Designing a minibinder against SecB

A lone tryptophan, set on a helix near an exposed strand edge, marked the binding site on the protein-export protein SecB from Granulibacter bethesdensis.

The target sequence was: MQDEAVTENTASTGPQAGPPLVVNVQYVKDLSFEVPGAPQIFAALRTQPQVDLNLDVQVRRLEEQAHIYEVVLAIRAEAVERVEGEEKANTVFIAELSYGGVFTLNGIPDESIEPVLLVECPRLLFPFARTILATVTREGGFPPVQLQPIDFVALWQARRAQQQQETVGNA

The starting binder, 80 residues long, was: GRYWRETMLALIRKNEDGTTTRKEVPAIEPGVFDITEEEADRYLDEGYALYEQTIEYSAEDPDNTRLTNTLKFLASRPPR

The binder's fourth strand paired with that edge, its T65, L67, N69 and L71 making backbone hydrogen bonds to target V59, V57, L55 and L53. Binder W4 and Y57 rested against the target's tryptophan, W156, while binder R2 and E6 formed salt bridges with target E114 and R159. All structures and effects on binding described here were computed predictions, not measurements.

Round 1 made the replacements N69L and K72R in the starting binder's fourth strand, and together they were predicted to be neutral. Leucine kept the backbone bond to target L55 but leaned on target L55 and I150 instead of F152. Arginine, like lysine, only grazed target D52. The starting design remained the running best.

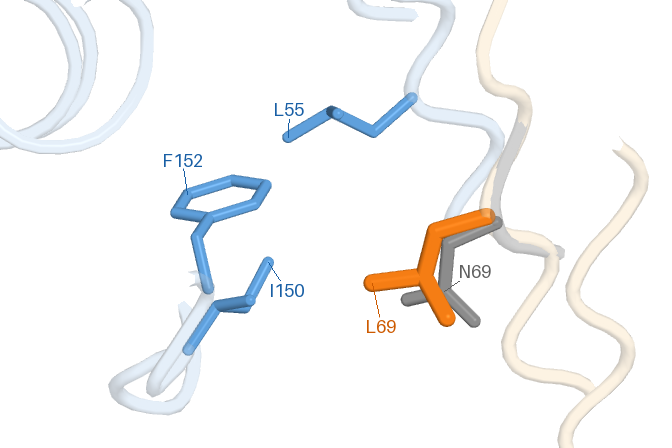
N69L is shown with the old side chain in gray, the new one in orange, and target L55, I150 and F152 in blue. Dashes in these pictures mark polar contacts in a single prediction; the description keeps to bonds found in a majority of the models.

Round 2 combined W4I and L67V, and predicted affinity fell sharply. On the binder's first strand, position 4 left target W156 for Q162. V67 kept its strand pairing but touched target L118 and L155 in place of F152, and binder Y57 lost its packing against target E114 and L118. Smaller side chains may have filled this hydrophobic region poorly, though neither could be blamed alone. Both were dropped.

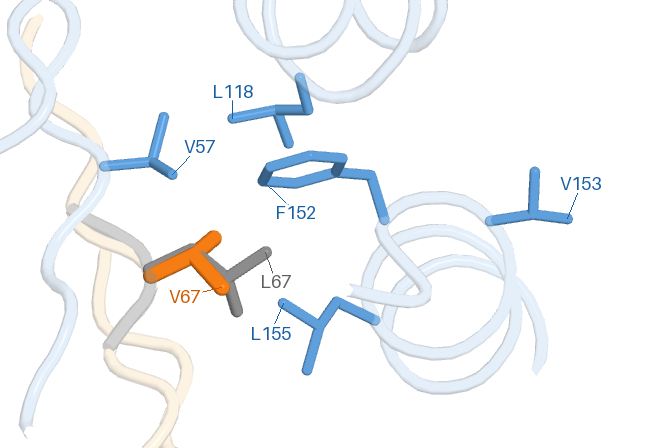
L67V is shown with target V57, L118, F152, V153 and L155.

Round 3 introduced K14H and T65L, giving what was expected to be a stronger binder. Position 14, on the first strand, had no steady target contact before or after. L65 kept threonine's backbone bond to target V59 and its contact with L118, and now packed against V59 too, while nearby binder D63 gained a salt bridge to target R61. Leucine plausibly suited these nonpolar neighbours better, although its effect was not isolated. This became the running best.

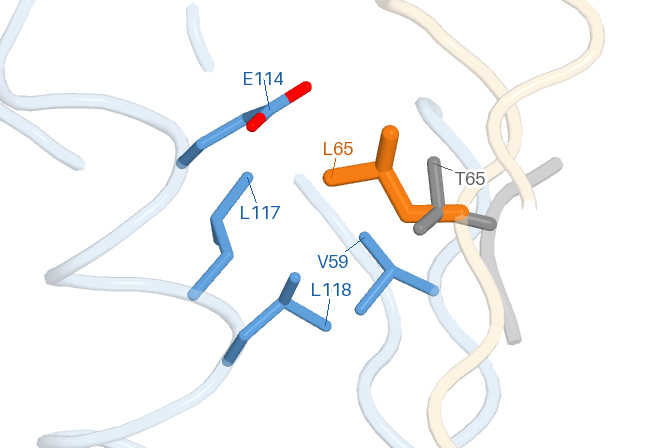
T65L is shown with target V59, E114, L117 and L118.

Round 4 tried T68V and K72N, a pair predicted to be harmless. Valine, lacking threonine's hydroxyl, exchanged a hydrogen bond to target D56 for simple packing, and position 72 still only brushed target D52. That hydrogen bond seemed dispensable, unless new contacts between the binder's N terminus and target E166 and A171 compensated. Neither replacement was kept.

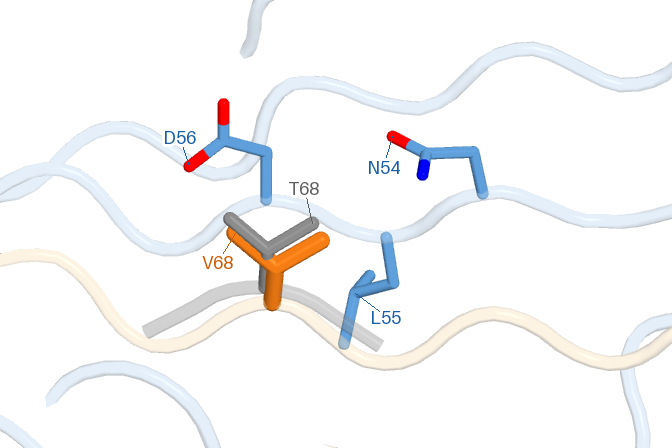
T68V is shown with target N54, L55 and D56.

In round 5, I55V and T68K lowered predicted affinity. V55, on the binder's third strand, still touched target L155. K68 lay against target D56 without the old hydrogen bond or a salt bridge to replace it, so opposite charges did not guarantee a pairing. Binder R2 and T70 also lost their bonds to target E114 and N54. These polar losses may have added up, and the pair was discarded.

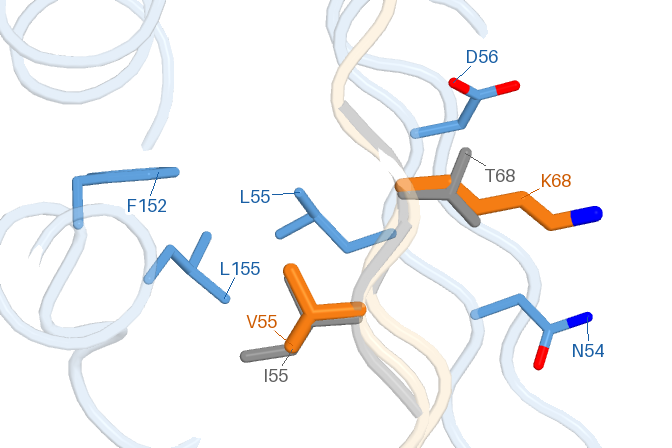
T68K and I55V are shown with target N54, L55, D56, F152 and L155.

Round 6 tested E6W alone, and predicted affinity held steady. This first-strand position gave up its salt bridge to target R159, and the tryptophan scarcely reached target Q162. Either the bridge mattered little or new contacts, such as binder W4 against target A158, offset its loss. The running best kept E6.

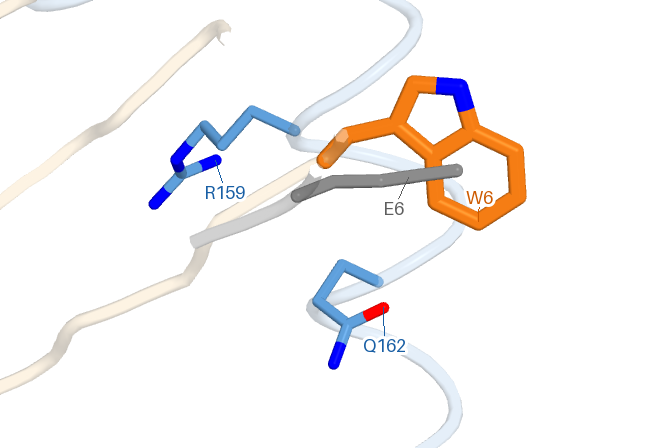
E6W is shown with target R159 and Q162.

Round 7 paired Y3L with D63Q, and the result was predicted to be neutral. Position 3 had no lasting target contact in either form. In the loop before the fourth strand, Q63 lost the salt bridge to target R61 but retained the backbone bond and packing, suggesting that the charge was not essential. Neither was carried forward.

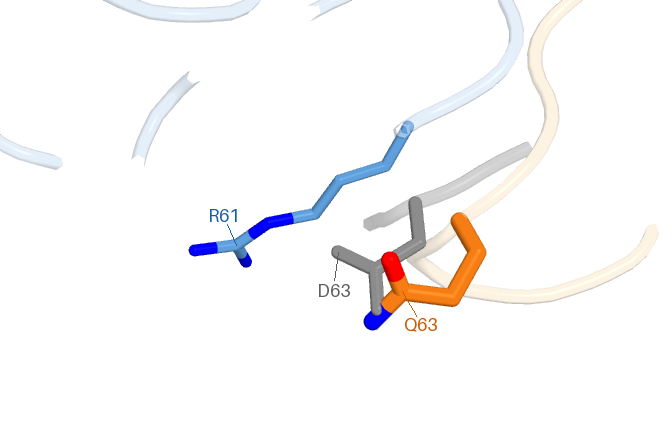
D63Q is shown with target R61.

Round 8 brought E6Y and R22K, which left predicted affinity about level. Tyrosine traded the salt bridge with target R159 for packing along target A158, A161, Q162 and Q165, while second-strand position 22 stayed out of steady contact. Binder R2 also lost its bridge to target E114, so gains and losses may have cancelled. The running best stood.

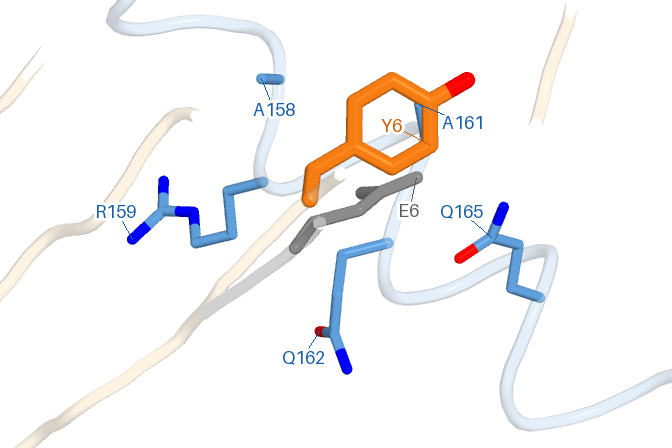
E6Y is shown with target A158, R159, A161, Q162 and Q165.

With R2K and A59Y, the design of round 9 was expected to be a weaker binder. Lysine did not maintain arginine's salt bridge to target E114. On the third strand, alanine had merely skimmed E114, whereas tyrosine lay against target R159 and Q163 and hydrogen-bonded to E166. The lost bridge may have contributed, but round 8 had tolerated that loss, so the bulky tyrosine was also suspect. Both were set aside.

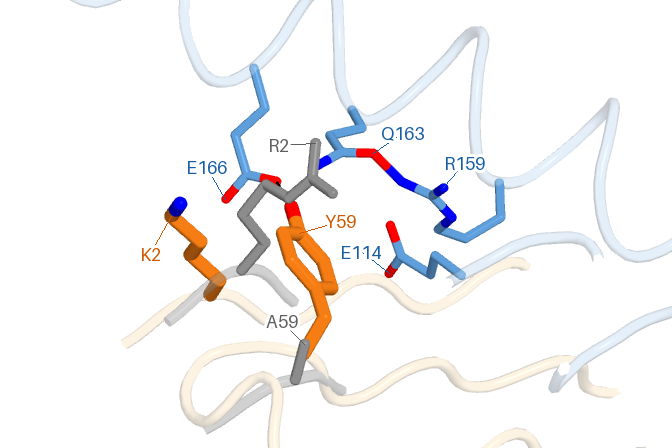
A59Y and R2K are shown with target E114, R159, Q163 and E166.

Round 10 made the single replacement L67I, which was predicted to be deleterious. Leucine had rested on target L118; isoleucine added target V57, F152 and W156 and kept the backbone bond, but binder I55 lost contact with target L155. Branching next to the backbone may have disturbed the surrounding fit despite the added contacts, a reading consistent with the valine of round 2. L67 stayed.

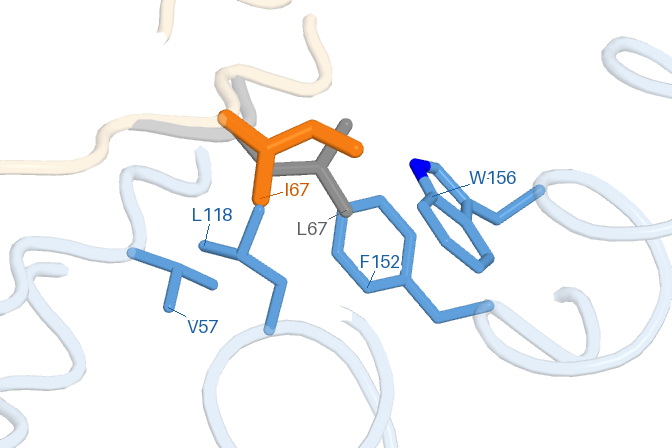
L67I is shown with target V57, L118, F152 and W156.

Round 11 tested N64R, and predicted affinity rose. At the start of the fourth strand, asparagine had hardly touched target V59 and R60, whereas arginine packed against R60. Both were positively charged, but arginines can stack their flat guanidinium groups, and the packing may have outweighed the repulsion. Binder H14 and Y57 also picked up contacts with target Q148 and W156, respectively. R64 joined the running best.

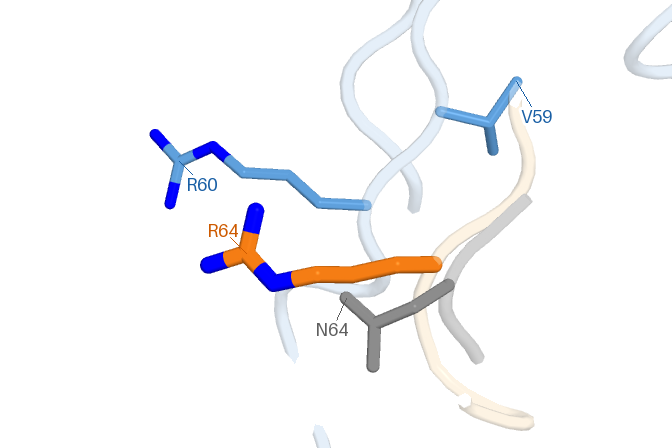
N64R is shown with target V59 and R60.

Round 12 added F33Y and T70N, predicted to be slightly helpful. Loop position 33 had no steady target contact either way, and N70 hydrogen-bonded to target N54 just as threonine had. The contacts did not explain the small gain. Both replacements were carried forward.

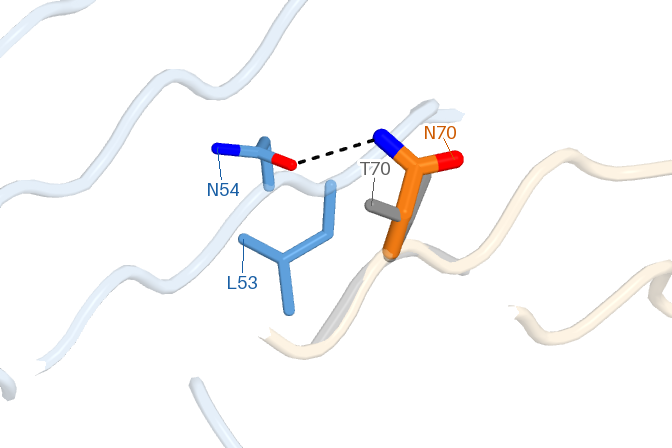
T70N is shown with target L53 and N54.

Round 13 combined D63Q with F73T, and the design was expected to be a far weaker binder. It could not be placed reliably on the target, so its contacts were uninterpretable. Previously, D63 had held target R61 at one end of the paired strand, while F73 had packed against target Q50 and made a backbone hydrogen bond with D52 at the other. Because D63Q was tolerated in round 7, losing the aromatic ring was the likelier cause, though unproven. Neither was kept.

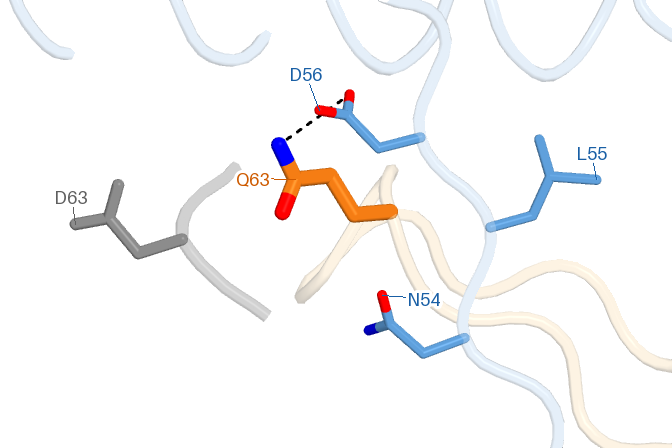
D63Q is shown with the old binder laid onto the new pose, and with target N54, L55 and D56 drawn.

Round 14 tried R64N and N69L, with little change in predicted affinity. Returning to N64 gave up the packing against target R60, while L69 kept its backbone bond and moved from target F152 to I150. Given round 11, leucine might have offset the loss of arginine, although it had brought no evident gain in round 1. The running best was unchanged.

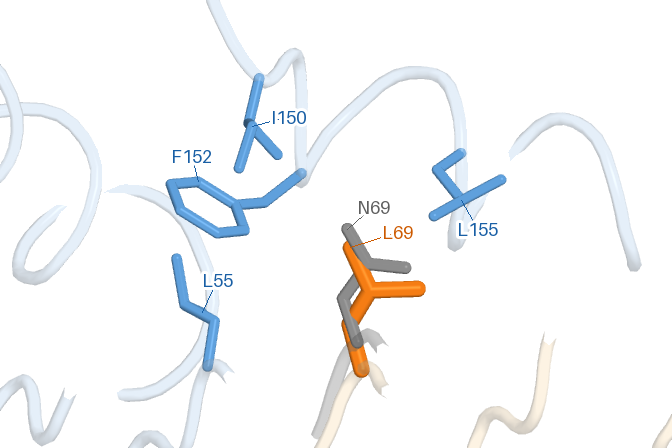
N69L is shown with target L55, I150, F152 and L155.

In round 15, T21D was predicted to be harmless. Neither side chain at this second-strand position engaged the target steadily, which probably explained the indifference to a new charge. T21 was retained.

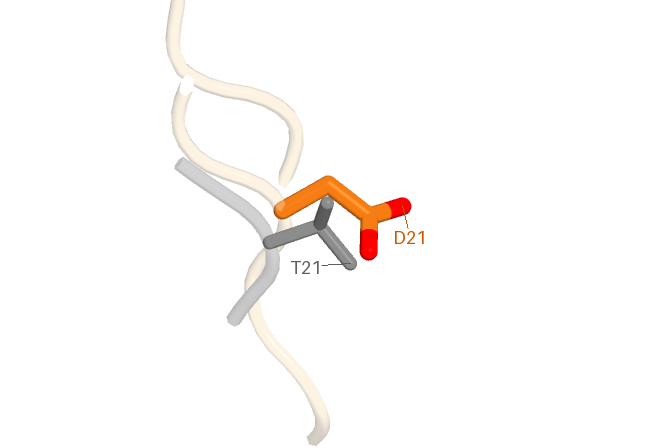
T21D is shown with no target residue near enough to draw.

Round 16 paired R42E with N69L, and predicted affinity rose slightly. Position 42, on the binder's helix, made no steady target contact with either charge. L69 kept the backbone bond to target L55 and packed against L155 instead of F152. Elsewhere, binder W4 gained contact with target A158, while binder E6 lost its salt bridge and R64 its packing. Since N69L had appeared in two neutral pairs, the gain could not be assigned to it alone. Both replacements were kept.

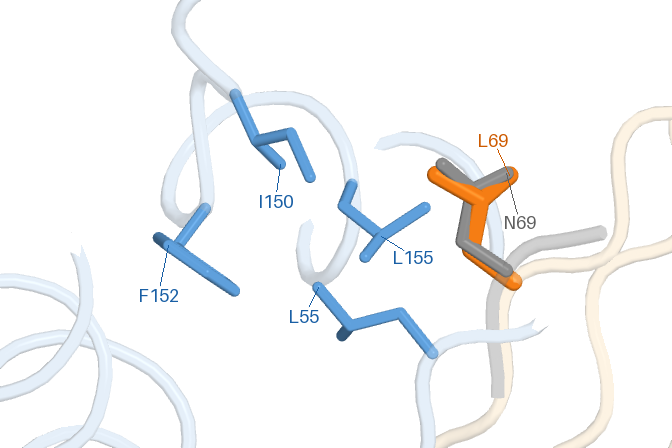
N69L is shown among target L55, I150, F152 and L155.

The overall best design carried K14H, F33Y, R42E, N64R, T65L, N69L and T70N. Its interface was modelled confidently, and it was expected to be a far stronger binder than the start.

Its sequence was: GRYWRETMLALIRHNEDGTTTRKEVPAIEPGVYDITEEEADEYLDEGYALYEQTIEYSAEDPDRLRLTLNLKFLASRPPR

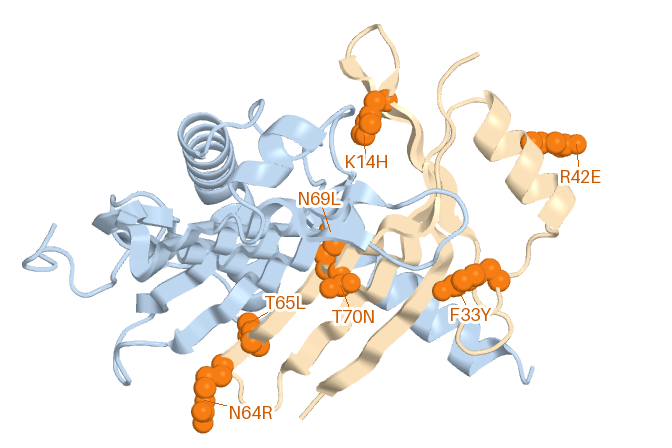
The whole final complex is shown with the target in pale blue, the binder in pale orange, and side chains that differ from the start as orange spheres.

The predictions favored a binder that paired along the target's edge from L53 to R61, through the backbone of binder positions 63, 65, 67, 69 and 71. Leucines at 65, 67, 69 and 71 presented a nonpolar face to target L53, V59, L118, L155 and W156, with the clearest evidence for leucine at 67. Arginine was favored at binder position 64, although its packing against target R60 did not persist. Polar binder residues R66 and T68 met target D56, and aromatic F73 covered target Q50 and R82. Against the target's helices, the favored design kept the aromatic W4 and Y57, the nonpolar I55, and R2 paired with target E114.

The predictions argued against branching next to the backbone at binder position 67 and, less certainly because they came in pairs, against shrinking W4 or F73, and against I55V with T68K or R2K with A59Y. Binder positions 3, 6, 21, 22 and 72 tolerated the replacements tried, without predicted benefit.